# Reading a binder interface on an Ech hydrogenase component, mutation by mutation

The target is a putative Ech hydrogenase component from Elusimicrobium minutum, and the sequence shown may be one domain of it.

Target: MLKKNTDEELKELLEKDFDGMITDVTIKKLHRVYCMALGKDIYPITEILMNKLGFDYLCTITGVDCGDSIHALYHWGSKEGVLLTIEAVLPMDNLKLKSITPLIRGAVYYERELADLLGVEVEGLPEGNRYPLDEDFPKDQYPLRKNWDAAKYIKEHEKQEAEIKKLEGDNLCQK

The binder is a 63-residue miniprotein, and this first version serves as the opening template.

Starting binder: GKPSSKREVITKIAEAEGALQAGNYERFKKLMKSFSKDDYEIIKKTSMLRKEYEKLKKVYNLN

Backbone model:
């Protein structure tokens, strides 16, 4: 019997050793493996990936607004050079994730991006400076959502800048 | 007809669960009614989807 390659071994593990939390496992091309999961299962999935399969490199987390759901894509690298993408589905009615920072601290800024840019509630996300948006960016707007009105935001920001410059000119002797 | 995909079915299951957890019962009911025959065939053949669907179906049938 010929030994299966690394990608087929990973596919079998994803299908069988994750307590039924992973589906749609596909080898897209050599060393590019893809699968899907529910957002609620990301934390236990990450535990298994790191503890049993030895994944220790989280490349990034990509967030995509798909309308009635947001999909968070967790891109993992293995020592064998396999890129594993886990696409987690987050329903718009309940945009919640459990932070994986207790398992891998490198997730912190990627998770802040999900929270700031898409409005995902990441439970257990460590406190810290706002990132990637500035502190004065409206806290009720999410720039990566399909419904965000960039043109309206730009016009309001331009007006605010112009008004501040006008006031600065009028108060030349201030301070 | 375009056949259903696993991606579409897992997404609809997630949306139904989210609606239920949010108390949006009208949307939950609409989503549960929207599963086609093709969706059901995928659910039957996929243990993860079958497990999650059966949880939602229990709640739907009690109301």
């Amino acid at each position: 019997m010929l030994k299966k390659n690394t990608d087929e071994e990973l596919k079998e593990l994803l299908e069988k050793d994750f307590d039924g939390m992973i589906t749609d496992v596909t080898i897209k091309k050599l060393h590019r493996v893809y699968c899907m999961a529910l957002g609620k299962d990301i934390y236990p999935i990450t535990e298994i990936l790191m503890n049993k399969l030895g994944f220790d490199y989280l490349c990034t987390i990509t967030g995509v607004d798909c309308g009635d759901s947001i999909h968070a894509l967790y891109h993992w690298g293995s020592k064998e050079g396999v890129l594993l993408t886990i696409e987690a589905v987050l329903p718009m009615d309940n945009l919640k994730l459990k932070s994986i920072t207790p398992l891998i601290r490198g997730a912190v800024y990627y998770e802040r991006e999900l929270a700031d840019l898409l409005g995902v509630e990441v439970e257990g996300l460590p406190e810290g400076n706002r990132y990637p948006l500035d502190e004065d960016f409206p806290k009720d707007q999410y720039p990566l959502r399909k419904n965000w009105d960039a043109a309206k935001y730009i016009k309001e920001h331009e007006k605010q800048e112009a008004e501040i410059k006008k006031l600065e000119g009028d108060n030349l002797c201030q301070k | 007809g375009k056949p259903s995909s696993k991606r579409e079915v897992i997404t609809k299951i997630a949306e139904a669960e989210g609606a239920l957890q949010a108390g949006n019962y009208e949307r939950f009911k609409k989503l549960m009614k929207s599963f086609s025959k093709d969706d059901y065939e995928i659910i039957k053949k996929t243990s993860m989807l079958r497990k999650e669907y059966e949880k939602l179906k229990k709640v739907y049938n009690l109301n």

Every structure here, and every verdict on binding, is computed from models of the two proteins together; none of it is measured.

## Isoleucine 10 to leucine, glutamate 17 to arginine

Both mutations fall on the binder's first helix. In the template, Ile10 nestles against the target's Thr23 and Met36, while Glu17 lies along the target's Lys40 and forms a salt bridge with it. I hope you don't mind my asking, but does this pair reduce how well the binder holds onto the target?

Yes, the predicted hold is reduced, and by a wide margin. The model finds no placement it can trust, so there are no new contacts to read. Arginine would set a positive charge near Lys40, which probably hurts, but the leucine change comes with it and the two can't be separated. The template stays as it was.

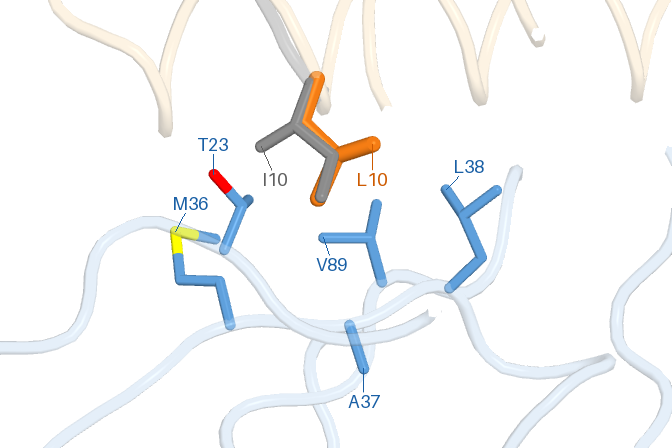
Isoleucine 10 to leucine, laid onto the earlier design's pose, with the old side chain gray, the new one orange and target residues including Thr23, Met36 and Leu38 blue. Here and below, any dashes link polar atoms that lie close in one sampled model; the text follows the consensus of the predictions, so the two can differ.

## Glutamate 17 to glutamine, glutamate 52 to aspartate

Glu17 again has its salt bridge to the target's Lys40. Glu52, on the binder's fourth helix, reaches the same lysine, rests on the target's Leu38 and sits rather near the negative Asp41. Compared with the template, could you kindly tell me whether this candidate improves binding?

No, predicted binding declines, and steeply. Again the modelled complex has no dependable arrangement. Glutamine gives up the charge that pairs with Lys40, and aspartate keeps its charge on a shorter side chain, so a weaker hold on that lysine is a reasonable guess. Neither mutation is kept.

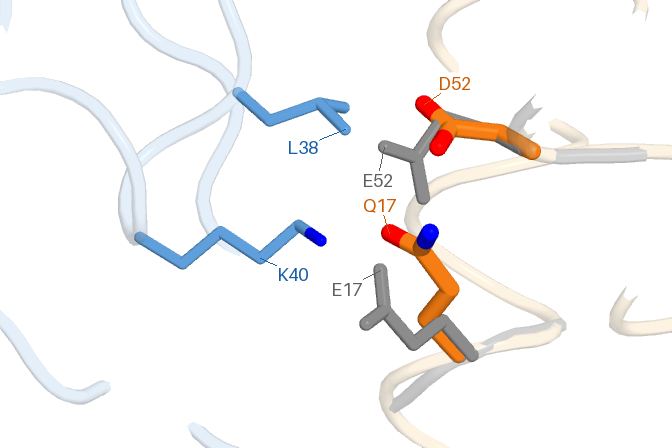
Glutamate 52 to aspartate and glutamate 17 to glutamine, laid onto the earlier design's pose near the target's Leu38 and Lys40.

## Glutamate 15 to tyrosine, alanine 22 to lysine

Glu15, on helix 1, lies against the target's Asp68 even though both are negative. Ala22, near the end of that helix, touches the target's Asp93. The candidate removes the awkward charge and offers a lysine to an aspartate. Does that strengthen how the binder holds onto the target?

No, binding is expected to get much weaker. The promising charges don't yield a confident complex. Both new side chains are far larger than alanine or slimmer than a good match requires us to assume, so bulk may be part of the trouble, but the model can't show which mutation matters. The template is unchanged.

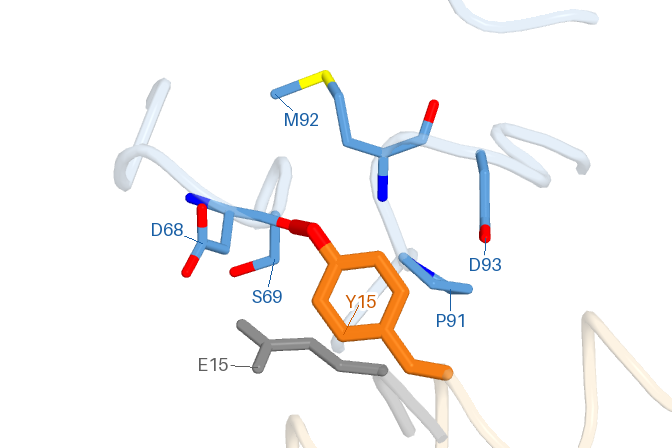
Glutamate 15 to tyrosine, shown with target residues including Asp68, Ser69 and Asp93.

## Lysine 6 to proline, arginine 27 to lysine

Lys6, early in helix 1, rests against the target's Asp24. Arg27, on helix 2, forms salt bridges with both Asp68 and Asp93 of the target. Does the candidate with proline 6 and lysine 27 hold on more tightly?

Seemingly not; its predicted grip stays similar. Pro6 still touches Asp24, and Lys27 keeps the salt bridge to Asp93 while losing the one to Asp68. The preserved positive charge probably helps position 27 tolerate the swap. With no gain to show, neither mutation is carried forward.

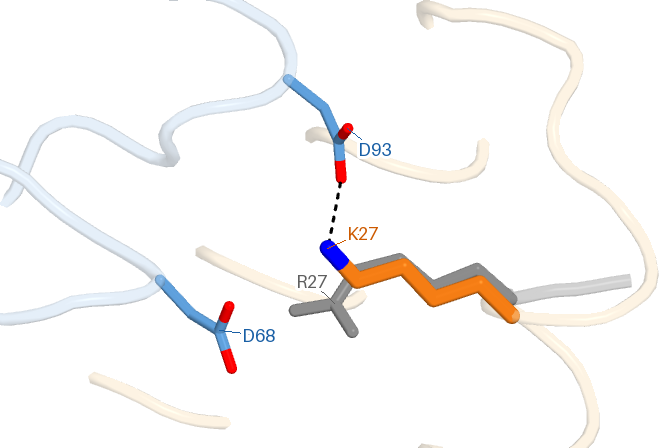
Arginine 27 to lysine beside the target's Asp68 and Asp93.

## Arginine 7 to serine, glutamine 21 to leucine

Arg7 is a busy residue on helix 1: it hydrogen-bonds to the target's Tyr34, lies over Met36 and makes a salt bridge with Glu87. Gln21, further along the helix, has only a marginal contact with the target's Asn94. Does replacing the two weaken binding?

Yes, it does, and the predicted loss is large. No reliable pose emerges. Serine is short and uncharged, so it can't replace arginine's salt bridge to Glu87, and that is a likely contributor. Leucine 21 changes at the same time, however, so the blame remains shared. The template keeps Arg7 and Gln21.

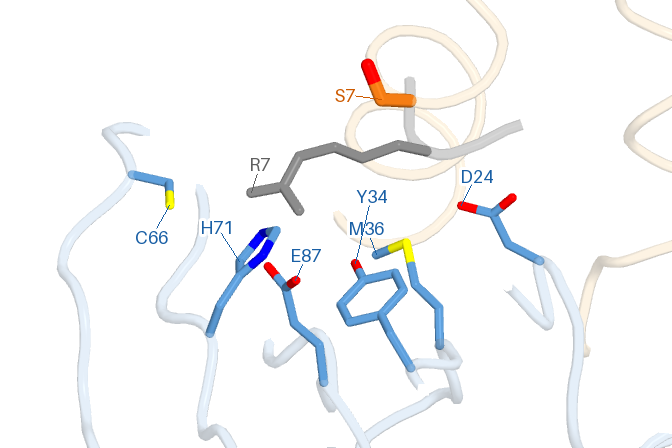
Arginine 7 to serine, laid onto the earlier design's pose, with target residues including Tyr34, Met36 and Glu87.

## Glutamate 15 to glutamine, alanine 19 to arginine, arginine 27 to tyrosine, methionine 48 to arginine

Four mutations arrive together. Glu15 faces the target's Asp68, Ala19 just grazes Asp93, and Arg27 pairs with both of those aspartates. Met48, on helix 4, covers the target's Gly20, Thr23 and Leu38. I hope you don't mind another question: does this set reduce the binder's hold?

Yes, the hold is reduced severely, according to the prediction. The model can't settle the complex. Arginine 48 would bring a charge to a contact that includes nonpolar Leu38, and tyrosine 27 drops a charge that two aspartates had matched. Either could hurt, but four simultaneous changes can't be ranked. All are set aside.

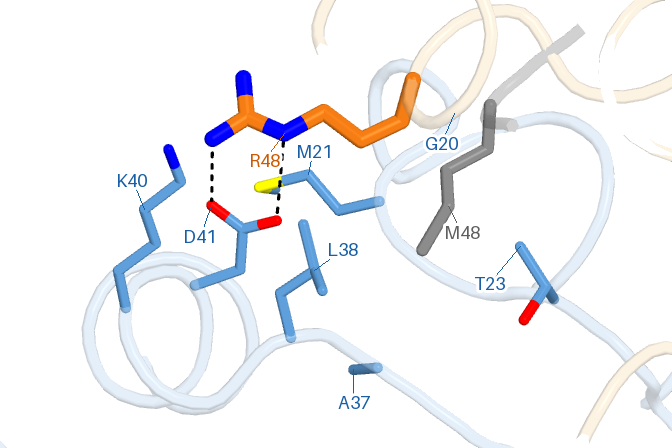
Methionine 48 to arginine among target residues including Gly20, Thr23 and Leu38.

## Leucine 20 to alanine, methionine 48 to leucine

Leu20, on helix 1, has no steady contact with the target. Met48 still covers the target's Gly20, Thr23 and Leu38. Set beside the template, does this candidate improve binding, if you would be so kind as to guess?

Yes, binding is predicted to improve. Leu48 meets Gly20, Met21 and Thr23, though it gives up Leu38. Elsewhere, the binder's Glu15 gains a hydrogen bond and close contact with the target's Ser69, Arg27 now also rests on Asp68, and Glu52 is no longer crowded by Asp41. Leucine keeps position 48 nonpolar, which plausibly suits this patch, but alanine 20 may contribute too. Both mutations enter the template.

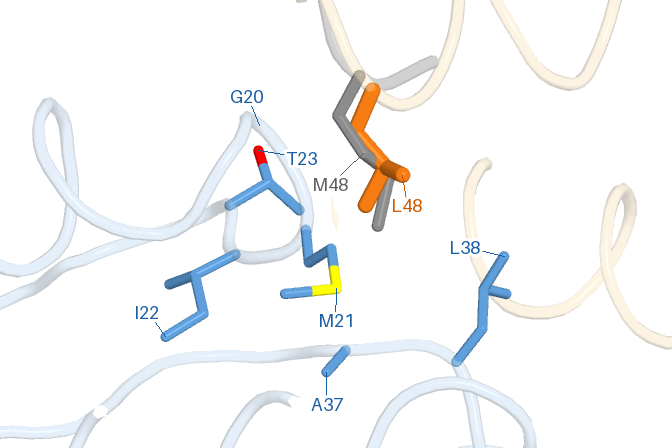
Methionine 48 to leucine with target residues including Gly20, Met21 and Thr23.

## Glutamate 15 to aspartate, arginine 27 to glutamine

In the updated template, Glu15 hydrogen-bonds to the target's Ser69 while still lying near the like-charged Asp68. Arg27 rests on Asp68 and has salt bridges to Asp68 and Asp93. Does the new pair strengthen the binder's hold?

No, binding is predicted to get far weaker, with no trustworthy pose. Glutamine 27 is polar but uncharged, so the salt bridges to the two aspartates can't survive; that is a probable cost. Aspartate 15, meanwhile, keeps the negative charge near Asp68. The template stands.

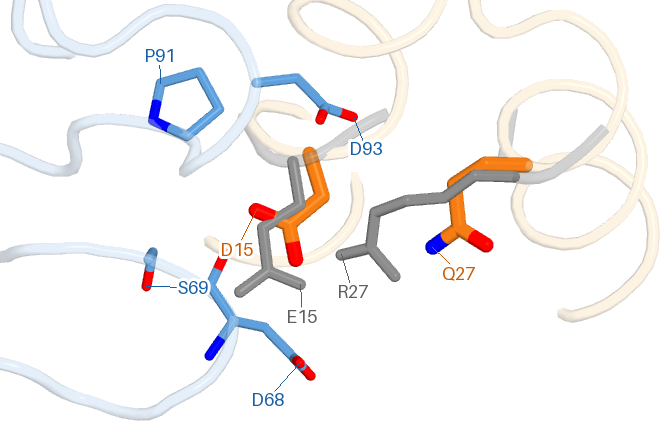
Glutamate 15 to aspartate and arginine 27 to glutamine near the target's Asp68, Ser69 and Asp93.

## Glutamate 17 to tyrosine, lysine 55 to aspartate

Glu17 holds its salt bridge with the target's Lys40. Lys55, on helix 4, sits uncomfortably close to that same lysine, positive beside positive. Does the candidate that changes both hold on to the target more tightly?

Seemingly not; its computed grip loosens greatly. This time there are contacts to inspect. Tyr17 still lies against Lys40 but has no charge to pair with it, and Asp55 finds no steady partner. Arg7 loses a hydrogen bond to the target's His71, and Glu15 loses its contacts with Ser69. The missing salt bridge is one likely cost, though the effects of the two mutations remain tangled. Neither is kept.

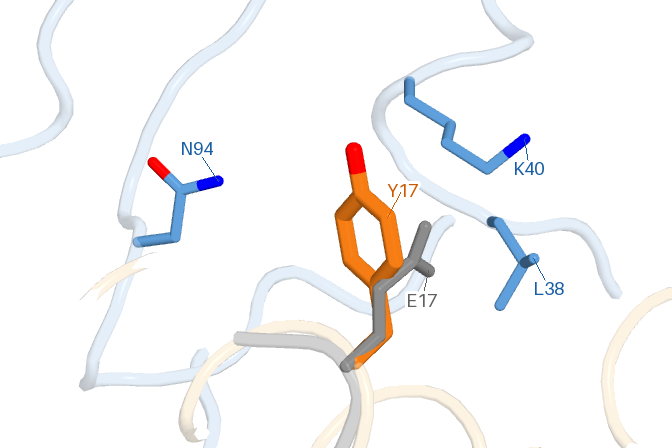
Glutamate 17 to tyrosine beside the target's Leu38, Lys40 and Asn94.

## Threonine 11 to phenylalanine, lysine 37 to glutamate

Thr11, on helix 1, touches the target's His71 in the present template. Lys37, on helix 3, has no steady contact with the target. Does this candidate weaken binding?

Yes, and the predicted drop is large. The complex can't be placed with confidence. Phenylalanine is much bulkier than threonine, so a poor fit at position 11 is a fair suspicion, although the charge reversal at position 37 comes along with it. The template carries on unchanged.

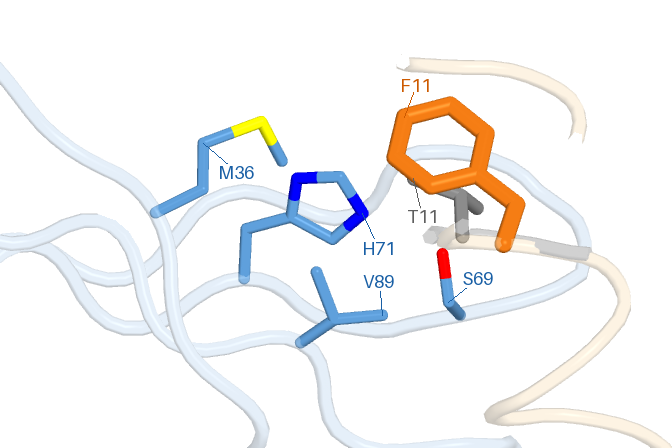
Threonine 11 to phenylalanine with target residues including Met36, His71 and Val89.

## Glutamate 15 to valine, threonine 46 to aspartate

Glu15 has its hydrogen bond to the target's Ser69 and its uneasy closeness to Asp68. Thr46, in the loop before helix 4, only grazes the target's Thr23. If I may ask, does swapping these two reduce how well the binder holds on?

No, the predicted hold becomes much firmer. Val15 rests on Asp68 without a like charge, and Asp46 forms a hydrogen bond to Thr23. Leu48 also reaches the target's Ile22, while Glu17, Ala22 and Arg27 each lose some close contact. Removing the negative charge at 15 may help, but it can't be the whole story: tyrosine and glutamine remove it too, in candidates that fail. Valine's small, nonpolar character may matter, or aspartate 46 may. Both mutations join the template.

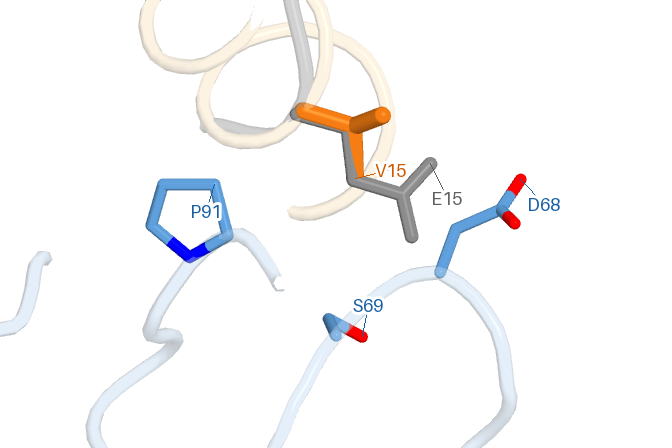
Glutamate 15 to valine near the target's Asp68, Ser69 and Pro91.

## Lysine 6 to serine, alanine 14 to glutamate

Lys6 rests on the target's Asp24, and Ala14, midway along helix 1, sits against the target's Val89. Next to the template, could you tell me whether this candidate binds better?

No, binding is predicted to decline badly, and the pose is lost. Glutamate is larger than alanine and charged, a doubtful companion for nonpolar Val89. Serine 6 also gives up a positive charge near Asp24, so the fault can't be assigned to one position. The template keeps both original residues.

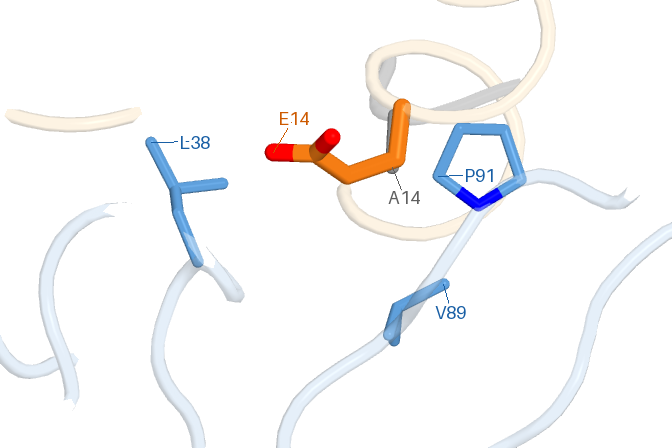
Alanine 14 to glutamate with the target's Leu38, Val89 and Pro91.

## Lysine 6 to phenylalanine, isoleucine 10 to leucine, threonine 11 to valine, leucine 48 to alanine

Lys6 touches the target's Asp24; Ile10 covers Met36, Ala37 and Leu38; Thr11 meets Val89; and Leu48 spans Gly20, Met21, Ile22 and Thr23. All four binder residues change. Does this strengthen the hold?

No, it is expected to become far weaker, with no settled complex. Alanine 48 offers much less nonpolar surface than leucine, which probably costs contact. The other three mutations could matter as much, and nothing here isolates them. The template is left alone.

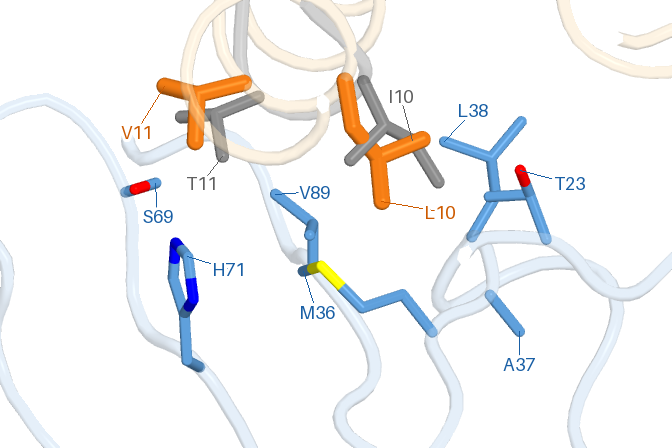
Isoleucine 10 to leucine and threonine 11 to valine, laid onto the earlier design's pose, with target residues including Met36, Leu38 and Val89.

## Lysine 2 to proline, valine 9 to leucine, arginine 27 to lysine, glutamate 52 to asparagine

Lys2, in the opening loop, and Val9, on helix 1, have no steady target contacts. Arg27 bridges to the target's Asp68 and Asp93. Glu52 touches Leu38 and pairs with Lys40, but lies near the negative Asp41. Does this candidate hold the target more tightly?

Seemingly yes, by prediction. Asn52 stays on Leu38 and exchanges the salt bridge for a hydrogen bond to Lys40, with no charge left to clash with Asp41. Lys27 keeps only its salt bridge to Asp93. Leu48 trades Gly20 for Leu38, and the side chain of the binder's Lys51 gains a hydrogen bond to the backbone of the target's Asp19. The relief near Asp41 may help, but the gain belongs to the group. All four mutations enter the template.

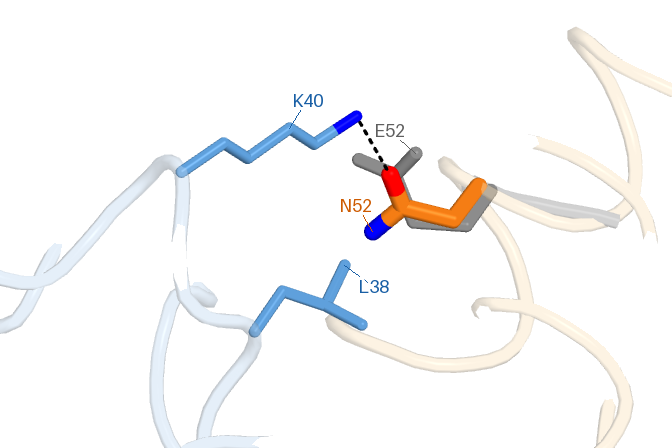
Glutamate 52 to asparagine beside the target's Leu38 and Lys40.

## Alanine 14 to serine, asparagine 52 to lysine

Ala14 still sits against the target's Val89, and Asn52 has its new hydrogen bond to Lys40 along with contact to Leu38. Does changing them weaken binding?

Yes, it does, and heavily in the model, which offers no confident arrangement. Lysine 52 would place one positive charge near another at Lys40, a likely source of repulsion. Serine 14 adds a polar group beside Val89, so it can't be cleared of blame. The template stays put.

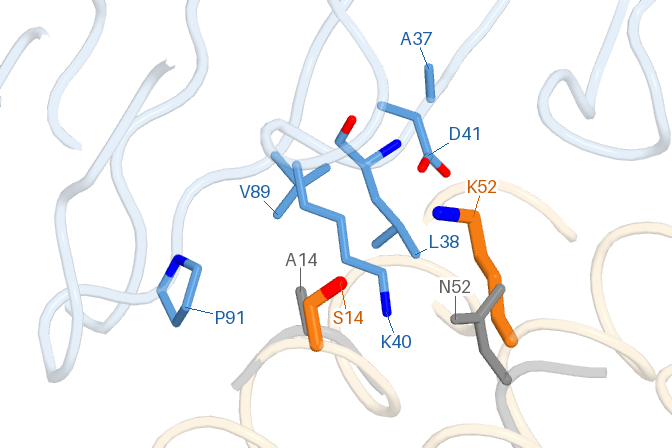
Alanine 14 to serine and asparagine 52 to lysine, laid onto the earlier design's pose, with target residues including Leu38, Lys40 and Val89.

## Lysine 6 to histidine, serine 47 to leucine

Lys6 keeps its place against the target's Asp24, while Ser47, early in helix 4, just brushes Gly20. Pardon one more question: does this pair reduce the binder's hold?

Yes, the predicted hold is reduced, plainly though not drastically. Curiously, His6 still touches Asp24, Leu47 now rests on Gly20, and Arg7 gains a hydrogen bond to the target's Tyr34. These contacts don't explain the decline. Neither mutation is adopted.

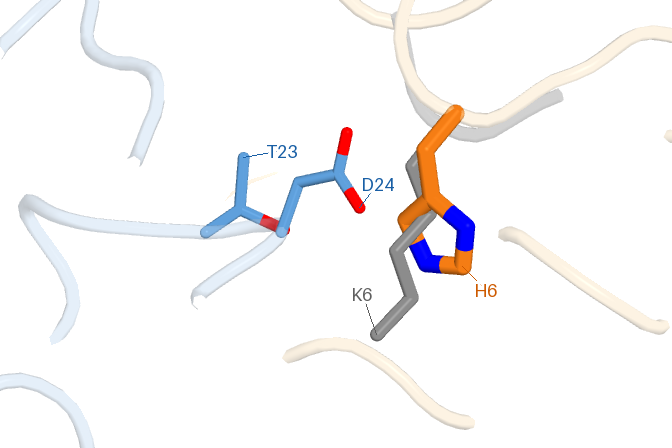
Lysine 6 to histidine near the target's Thr23 and Asp24.

## The design that comes out best

The best candidate is the one that adds proline 2, leucine 9, lysine 27 and asparagine 52 to the earlier valine 15, alanine 20, aspartate 46 and leucine 48. It is predicted to bind far better than the starting binder, and its modelled interface is confident.

Final binder: GPPSSKRELITKIAVAEGAAQAGNYEKFKKLMKSFSKDDYEIIKKDSLLRKNYEKLKKVYNLN

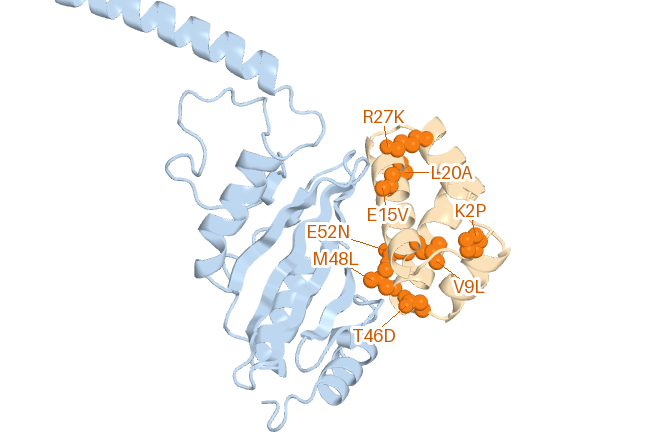
The whole final complex, with the target pale blue, the binder pale orange and the side chains that differ from the start as orange spheres.

## What this target wants from a binder

The predictions favor a helix 1 that combines nonpolar contacts with well-matched charges. Ile10 covers the target's Thr23, Met36, Ala37 and Leu38, and Ala14 stays small against Val89. Thr11 also meets Val89. Replacements at all three fare badly, though always in company. Arg7 suits Glu87 and His71, and Glu17 suits Lys40; arginine, glutamine and tyrosine at position 17 all appear in failing candidates.

Near the target's Asp68 and Asp93, the models favor a small nonpolar valine at 15 and a positive charge at 27. Lysine is acceptable there, whereas tyrosine and glutamine appear only in failures. On helix 4, position 48 seems to want a sizeable nonpolar side chain, with leucine in the best design and arginine and alanine in failing ones. Asparagine at 52 can serve Lys40 without adding charge near Asp41, and aspartate at 46 can hydrogen-bond to Thr23.

What to avoid, then, is a positive charge facing Lys40, the loss of positive charge at 27, and bulk or charge against Val89. Position 6 is harder to read: proline is tolerated, yet histidine comes with a decline despite keeping its contact. Since every candidate changes at least two residues, these lessons are best treated as leads to test one mutation at a time.